A tryptophan in a surface loop distinguishes this site on a Knr4/Smi1-like domain-containing protein from Bacteroidota. Around it lie tyrosines, acidic side chains and a run of glycines. The binder is a nanobody, and both chains are numbered sequentially, without an antibody numbering scheme.

Target sequence: MKDFENILIENGWKKHIENSENSSLIFEDIEKMIGFKLPDDYSEYVQNFYGGENFIGNEYIILWDLNDLVEYNQDYEIIQNLKNIIGIGGNGGGEFIGIEYLKDSEYRIVLCPLIGMNEKDFMEIGSSFSDFLMRLQLGKNWFK

Starting nanobody: EVQLVESGGGLVQAGGSLRLSCVASGIIFRFMLMAWYRQPPGNERDWVATIGHRLTKYADSVKGRFTVSRDNAKNTLYLQMNSLEPEDTATYYCWDYKYEIWGQGTLVTVSS

Backbone model:
């Protein structure tokens, strides 16, 4: 569980110095907007770290800041066009990284095109936020 | 389909400055990982600088003289080149890391 924090810190992500009172309100608004609760590992990450970007292993990723989640999901119409998903970042190109709710508090992390986005094009890149980061740290590529 | 169009090249004297632009279309620009490369006459393309959402990196030969930046509202990538030297003479290209697409290039000539 703490392994994902070490991966992020080693790759330049920074933890918050102070707690934000607004974090819980933003978090409630997000969960109301998407209709499901976010998984515990991502929730711990997004409330305790600033957003960031870097290569982790062989892949470039961006993870959006908590304060940007609503705006970016609305701007790209992710929630308008897709169900049971929230965008949380991107790969530096035309694809977003998302958390898909499956059922019974099960999730997966997917990669999906931003233009012409469709559930049929979801590519699983992790079985959890922690697993997604671990795969990258071990040198796994998106498409192999 | 992504299309990249560079502009802003020209003839400049050594010690001068130029600002290159690269306009992107056909993709969501805000988070694209992009780069500037240059191709000196008769040589291969050399990496110059890379820019992500906030990340910037520079080749040693241009550190402190060149600055890469972006304007997401205009879908435009910039390369500010200061203290230009004749060795900076090249055709400059922008590059999209993910789709591996080049622009058509813009020529910079630095005279002594």
């Amino acid at each position: 569980m703490k392994d994902f924090e070490n991966i992020l810190i080693e790759n330049g992500w920074k933890k918050h110095i102070e707690n934000s009172e607004n974090s819980s309100l933003i978090f409630e608004d997000i969960e109301k907007m998407i209709g499901f609760k976010l998984p515990d590992d991502y929730s711990e990450y997004v409330q305790n770290f600033y957003g960031g970007e870097n290569f982790i292993g062989n892949e470039y990723i961006i993870l959006w800041d908590l304060n940007d989640l609503v705006e970016y999901n609305q701007d790209y119409e992710i929630i308008q066009n897709l169900k049971n998903i929230i965008g949380i970042g991107g790969n530096g190109g035309g694809e977003f990284i998302g958390i898909e709710y499956l059922k019974d508090s099960e999730y997966r992390i997917v990669l999906c095109p931003l233009i012409g986005m469709n559930e049929k094009d979801f590519m699983e890149i992790g079985s959890s936020f922690s697993d997604f980061l671990m795969r990258l740290q071990l040198g796994k590529n998106w498409f192999k | 389909e992504v299309q990249l169009v560079e502009s802003g090249g020209g003839l400049v004297q050594a010690g001068g400055s130029l600002r290159l632009s690269c306009v992107a279309s056909g993709i969501i620009f805000r988070f694209m990982l992009m780069a500037w490369y240059r191709q000196p006459p008769g040589n291969e393309r050399d990496w110059v600088a890379t820019i992500g959402h906030r990340l910037t990196k520079y080749a040693d030969s241009v550190k402190g003289r060149f600055t890469v930046s972006r304007d997401n509202a205009k879908n435009t990538l910039y390369l500010q080149m200061n203290s230009l030297e004749p060795e900076d003479t090249a055709t400059y290209y922008c590059w999209d890391y993910k789709y591996e697409i080049w622009g058509q290039g813009t020529l910079v000539t630095v005279s002594s």

All structures and binding changes described here are computational predictions, not experimental observations. Each trial mutates the baseline, the best design so far, and is compared with it.

## Trial 1: F31W

The binder's F31, in CDR1, rests against target residues I62, W64, Y72 and Y76. Enlarging it to tryptophan is predicted to be tolerated, with no clear gain, so the baseline stays. W31 reaches the target's G92 and L114 and hydrogen-bonds to the G93 backbone. It gives up Y72, however, and the binder's K98 leaves target N91, so gains and losses may cancel.

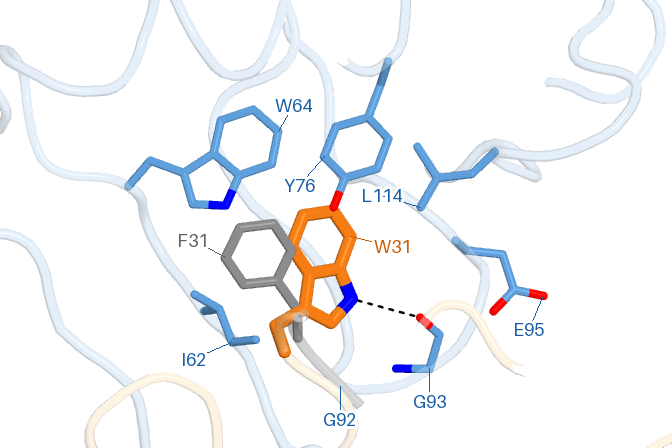
F31W is shown with target I62, W64, Y76, G93 and L114, with the old side chain gray, the new one orange and target residues blue. Only one of the repeated predictions is pictured each time, with dashes for its possible hydrogen bonds; a bond that most other predictions lack is treated as absent in the text.

## Trial 2: I28W

Also in CDR1, I28 touches the target's Y76 and L114. Tryptophan here is predicted to be neutral and is not carried forward. It keeps both partners and adds I115, which suggests that this spot has room for a large ring but little to offer in return.

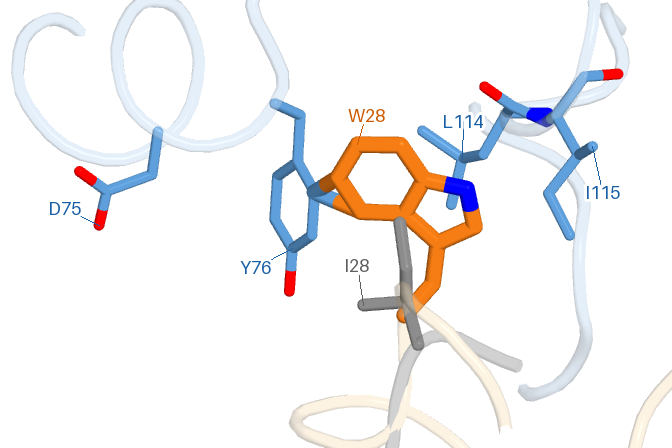
I28W is shown with target D75, Y76, L114 and I115.

## Trial 3: L55M

The binder's L55, in CDR2, lies against the target's strand residue E53 and forms a backbone hydrogen bond with it. The change to methionine is predicted to be advantageous and enters the baseline. M55 touches both E53 and Y60 of the target, and its flexible, unbranched side chain may settle more easily along the strand. Nearby, the binder's R54 now forms a salt bridge with target D68.

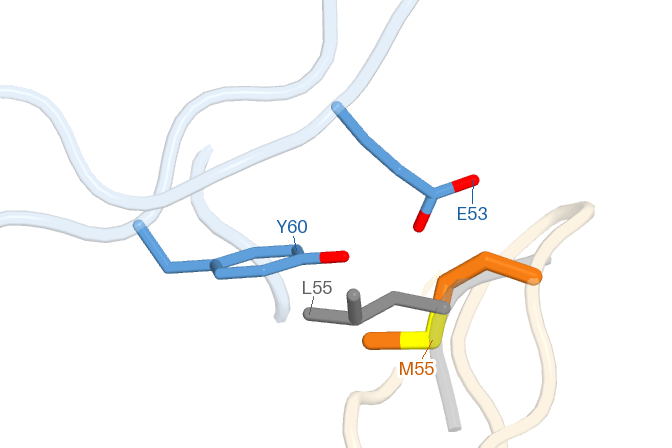
L55M is shown with target E53 and Y60.

## Trial 4: R30L

R30, in CDR1, leans on the target's Y72 and forms a salt bridge with D75. Replacing it with leucine is predicted to be damaging. L30 meets target Y76 instead, and a short hydrocarbon probably cannot replace arginine's reach and charge beside this acidic helix. The baseline keeps R30.

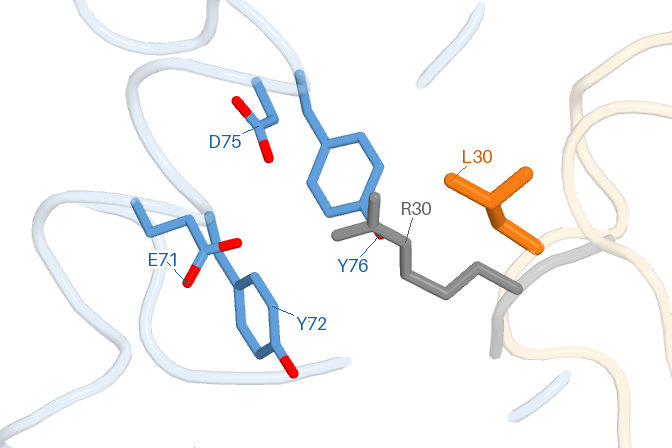
R30L is shown with target E71, Y72, D75 and Y76.

## Trial 5: I28T, L33F, R54Y and Y99M

In the baseline, I28 contacts target G94, L114 and I115, while L33, in CDR1, sits against F55 and Y60 and shares a backbone hydrogen bond with G92. R54 hydrogen-bonds to target E53 and Y72 alongside its D68 salt bridge, and Y99, in CDR3, grazes G94.

The combination is predicted to be severely damaging and is dropped. The model cannot place this variant reliably. Crowding at position 33 or the lost charge at 54 could contribute, but neither is tested alone here.

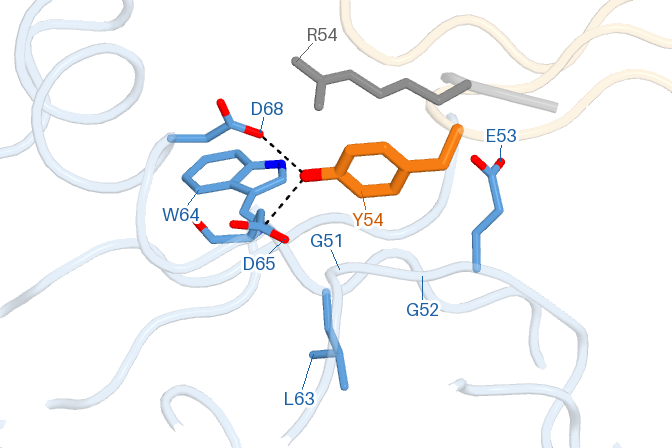
R54Y is shown with target G52, E53, W64, D65 and D68.

## Trial 6: F31W

This mutation returns in the baseline carrying M55, where F31 contacts target W64, Y72, Y76 and L114. This time it is predicted to be damaging, and F31 stays. W31 has the same partners as in trial 1, again without Y72, and the binder's Y97 loses target F55. Since phenylalanine now reaches L114 itself, the larger ring may have less to add. A mutation's value can depend on the rest of the design.

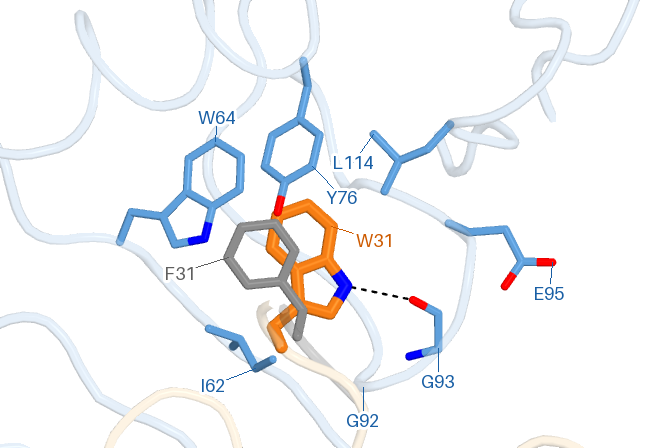
F31W is shown with target I62, W64, Y76, G93 and L114.

## Trial 7: I28V, R30I, F31Q and R54N

These mutations alter I28 beside target L114 and I115, F31 in the aromatic cluster, and the two arginines that pair with target D75 and D68. Together they are predicted to be damaging, leaving the baseline unchanged.

V28 keeps isoleucine's contacts, and I30 shifts to target Y76. Q31 touches I62 and hydrogen-bonds to W64 and Y76, while N54 retains only the backbone bond to E53. The new polar contacts apparently fail to repay the loss of a ring and both salt bridges.

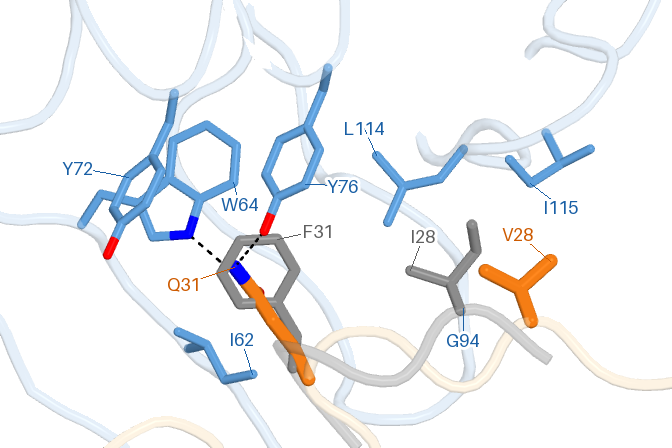
F31Q and I28V are shown with target I62, W64, Y76, L114 and I115.

## Trial 8: F31H, L33F, G52I and R54Y

F31 lies by target W64, L33 by F55 and Y60, and R54 by D68. The binder's G52, in CDR2, only brushes target E53 and Y60. The predicted effect of mutating all four is severe damage, and the set is discarded. No dependable complex emerges. L33F and R54Y recur from trial 5, making them suspects, though a more polar ring at 31 or added bulk at 52 could also matter.

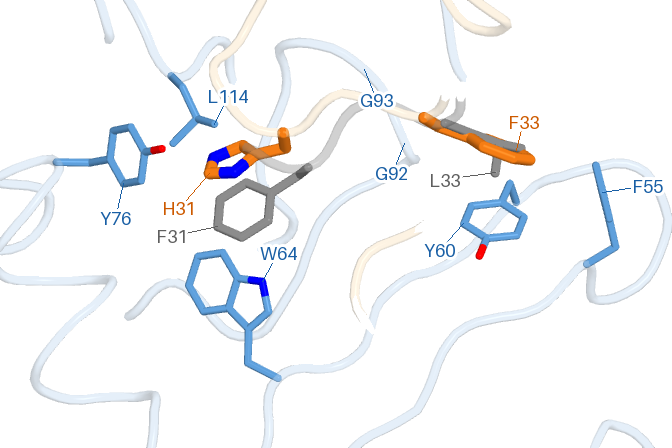
F31H and L33F, overlaid on the baseline pose, are shown with target F55, Y60, W64 and Y76.

## Trial 9: F31T

Threonine alone replaces the ring that contacts target W64, Y72, Y76 and L114. This is predicted to be severely damaging, so F31 remains. The model finds no convincing arrangement for the complex. A small, polar side chain probably leaves the aromatic cluster unfilled, and this single mutation marks position 31 as a likely anchor.

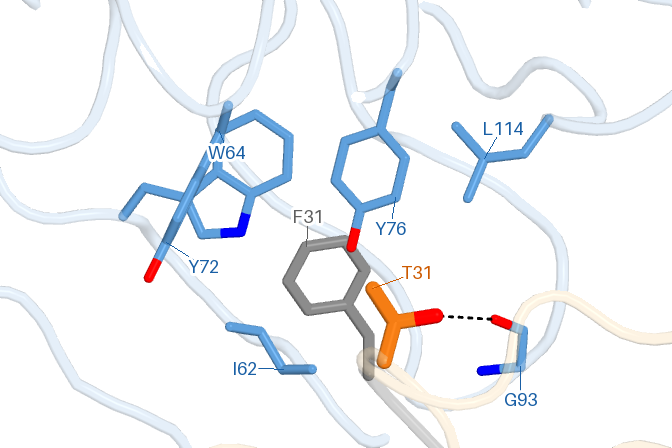
F31T is shown with target I62, W64, Y72, Y76 and L114.

## Trial 10: F31W, H53S, R54Q and Y99D

The binder's H53, in CDR2, contacts target I62 and Y72 and hydrogen-bonds to Y72 and, through the backbone, E53. It changes along with F31 in the aromatic cluster, R54 at target D68 and Y99 near G94. The set is predicted to be damaging and is not kept.

S53 gains a hydrogen bond to E53 but leaves I62 and Y72. Q54 holds only its backbone bond, D99 has no lasting partner, and W31 touches I62 but misses Y72. Losing several contacts with target Y72 at once may be part of the cost.

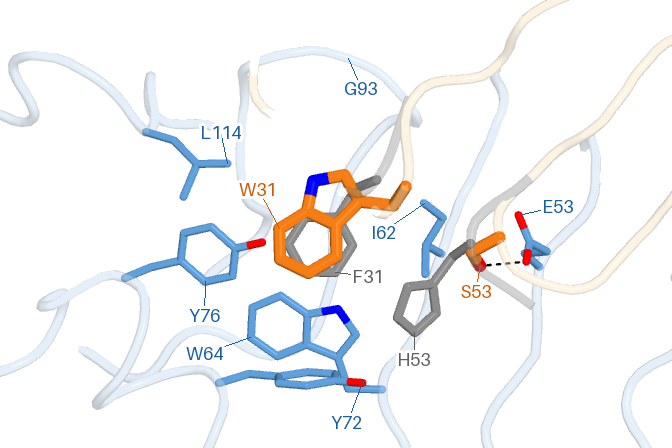
F31W and H53S are shown with target E53, I62, W64, Y72 and Y76.

## Trial 11: R30K, R54Y, Y97E and Y99L

R30 and R54 pair with target D75 and D68, while in CDR3, Y97 rests on F55 and Y99 skims G94. Changing all four is predicted to be damaging, and the baseline holds.

K30 preserves the salt bridge. Y54 spreads over target G51, G52, E53 and I62 and hydrogen-bonds to D68 and the D65 backbone, so tyrosine here is compatible with a modelled complex. However, E97 scarcely reaches target F55, the binder's L33 loses it, and L99 has no steady contact. Uncovering F55 or removing the charge at 54 could explain the decline.

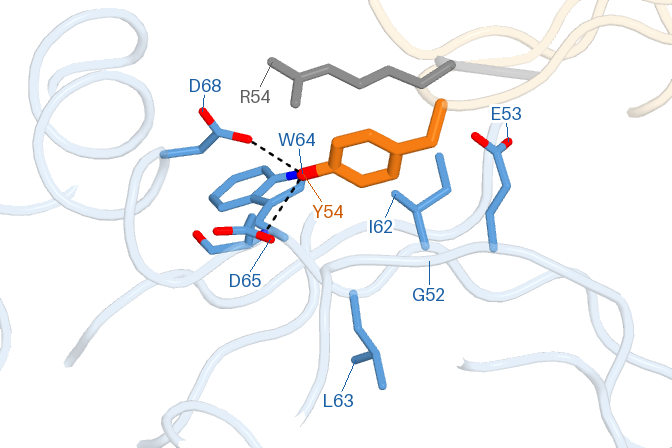
R54Y is shown with target G52, E53, I62, D65 and D68.

## Trial 12: G52F

The binder's G52 makes only glancing contact with target E53 and Y60. Phenylalanine in its place is predicted to be damaging and is set aside. The nanobody adopts a different pose, with F52 against target L25, I26, D29 and V70. The original arrangement probably lacks room for the ring: a glycine with little contact need not mark a cavity to fill.

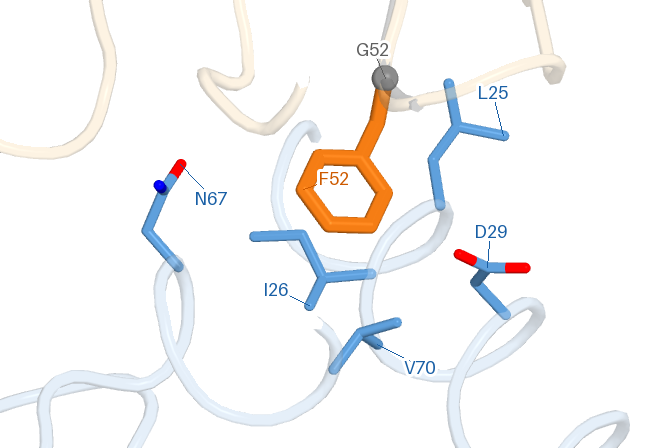
G52F is shown with target L25, I26, D29 and V70, with the baseline binder overlaid on the variant's pose.

## Trial 13: R30P, F31N, L33I and R54K

R30 and F31 contact target Y72 and its neighbors, L33 meets F55 and Y60, and R54 pairs with D68. Severe damage is predicted for this combination, and it goes no further. The binding geometry is too uncertain to read. Asparagine removes the ring at 31, as threonine did, and proline could distort CDR1, but their effects cannot be separated from the others.

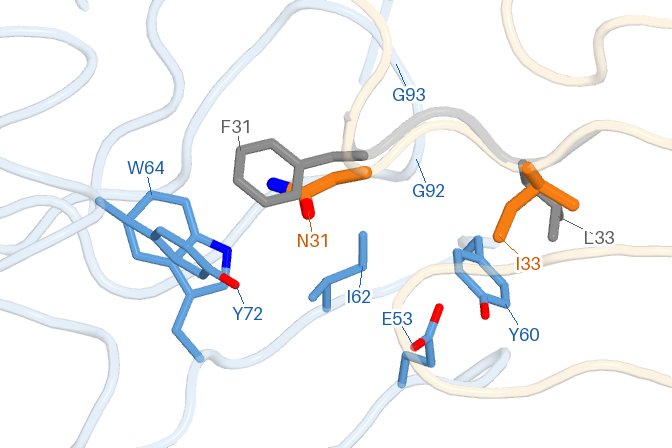
F31N and L33I, overlaid on the baseline pose, are shown with target Y60, I62, W64, Y72 and G92.

## Trial 14: M32A

M32, in CDR1, lies against G93 in the target's glycine-rich loop. Trimming it to alanine is predicted to be advantageous, and A32 joins M55 in the baseline. A32 only grazes target G92, while the binder loses the L33 backbone bond to G92 and the Y97 contact with F55. These contacts do not explain the gain, although a smaller side chain may relieve crowding.

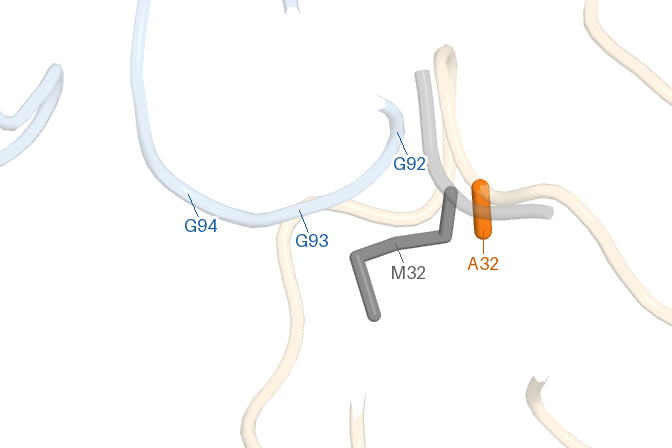
M32A is shown with target G92, G93 and G94.

## Trial 15: H53F

The binder's H53 touches target I62 and Y72, with hydrogen bonds to Y72 and E53. Phenylalanine is predicted to be tolerated, without enough benefit to change the baseline. F53 adds contact with target W64 and a backbone bond to Y60. Histidine's hydrogen bond to Y72 disappears, as do the R54 bond to Y72 and the I28 contact with Y76, so the trade seems even.

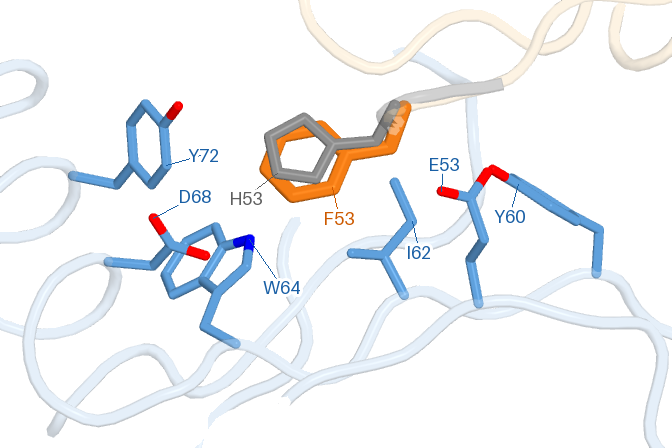
H53F is shown with target E53, Y60, I62, W64 and Y72.

## Trial 16: M34L, H53F, K98A and E100D

H53, beside target I62 and Y72, is mutated again, now with three companions. K98, in CDR3, lies against target G92 and G93, whereas M34 and E100 make no steady target contact. The group is predicted to be advantageous, and all four mutations enter the baseline.

F53 makes the same contacts as in trial 15, A98 only brushes the glycines, and L34 and D100 still lack lasting partners. The binder's Y97 now rests on target F55 and Y60, although I28 loses L114 and R54 its bond to Y72. Since H53F alone is neutral, the gain appears to need at least one companion. Shortening K98 may let CDR3 settle better, but no variant isolates that change.

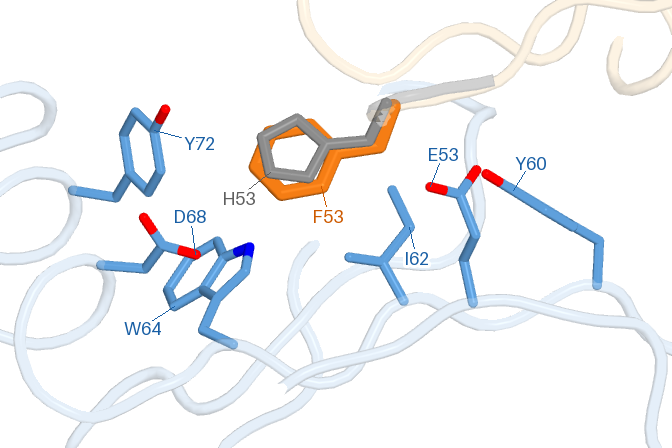
H53F is shown with target E53, Y60, I62, W64, D68 and Y72.

## Trial 17: L33I

The binder's L33 sits against target F55 and Y60. Its isomer isoleucine is predicted to be severely damaging, so leucine stays. The model gives no trustworthy placement for the variant. Size and hydrophobicity are essentially unchanged, which points to shape: isoleucine branches closer to the backbone and may fit poorly against the two rings.

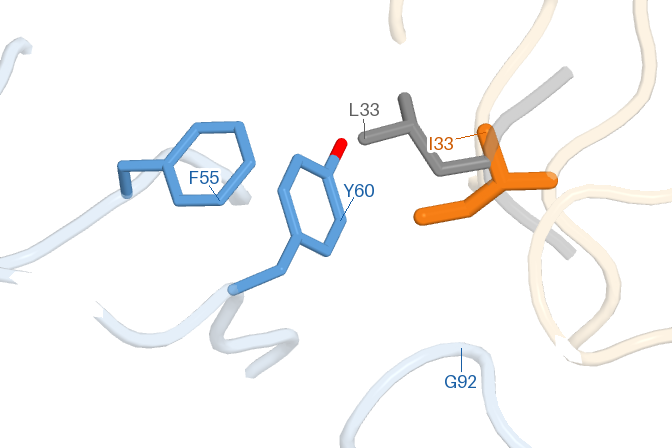
L33I is shown with target F55, Y60 and G92.

## Trial 18: L33T

Threonine now replaces the same leucine at target F55 and Y60. It too is predicted to be severely damaging and is not adopted. Again the complex cannot be modelled reliably. Threonine branches near the backbone like isoleucine, and is also shorter and polar. With the combinations containing L33F, this suggests a position suited closely to leucine's shape.

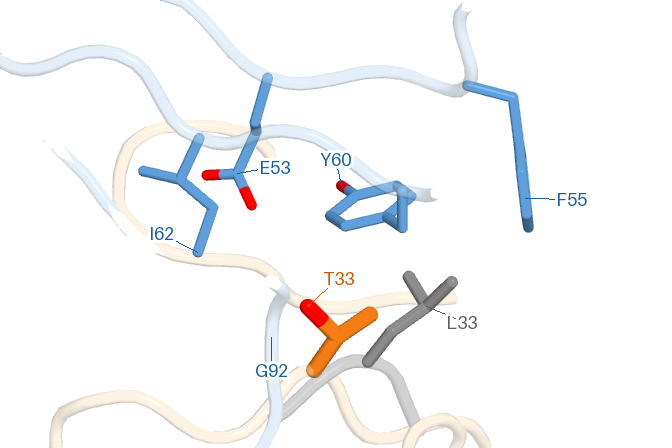
L33T is shown with target E53, F55, Y60, I62 and G92.

## What the target wants

The best design is the baseline from trial 16, carrying M32A, M34L, H53F, L55M, K98A and E100D. It is predicted to bind far better than the starting nanobody, with a confidently modelled interface.

Final nanobody: EVQLVESGGGLVQAGGSLRLSCVASGIIFRFALLAWYRQPPGNERDWVATIGFRMTKYADSVKGRFTVSRDNAKNTLYLQMNSLEPEDTATYYCWDYAYDIWGQGTLVTVSS

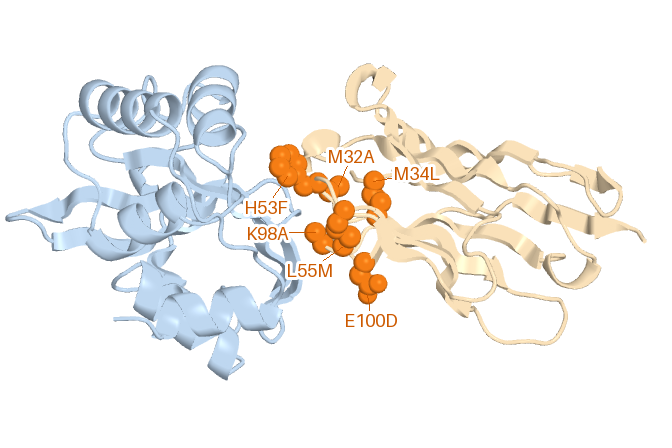
The final complex shows the target in pale blue and the binder in pale orange, with side chains that differ from the start as orange spheres.

The predictions favor two hydrophobic anchors in CDR1: phenylalanine at 31, among target I62, W64, Y72, Y76 and L114, and leucine at 33, against F55 and Y60. I28 borders them at target I115. Arginine is preferred to leucine at 30, although in the final model it contacts Y72 without the D75 salt bridge.

In CDR2, positions 53 to 55 hold target E53 through backbone hydrogen bonds. The favored design has a ring at 53, arginine at 54 pairing with D68, and methionine at 55. In CDR3, Y97 covers target F55 and Y60 and hydrogen-bonds to the N58 backbone, while Y99 bonds to the G93 backbone. Alanine is favored at 32 beside the glycine-rich loop, and less certainly at 98.

The predictions argue against small polar residues or tryptophan at 31, early-branching side chains at 33 and bulk at 52. They favor a close fit to the target's aromatic residues over simply adding contacts.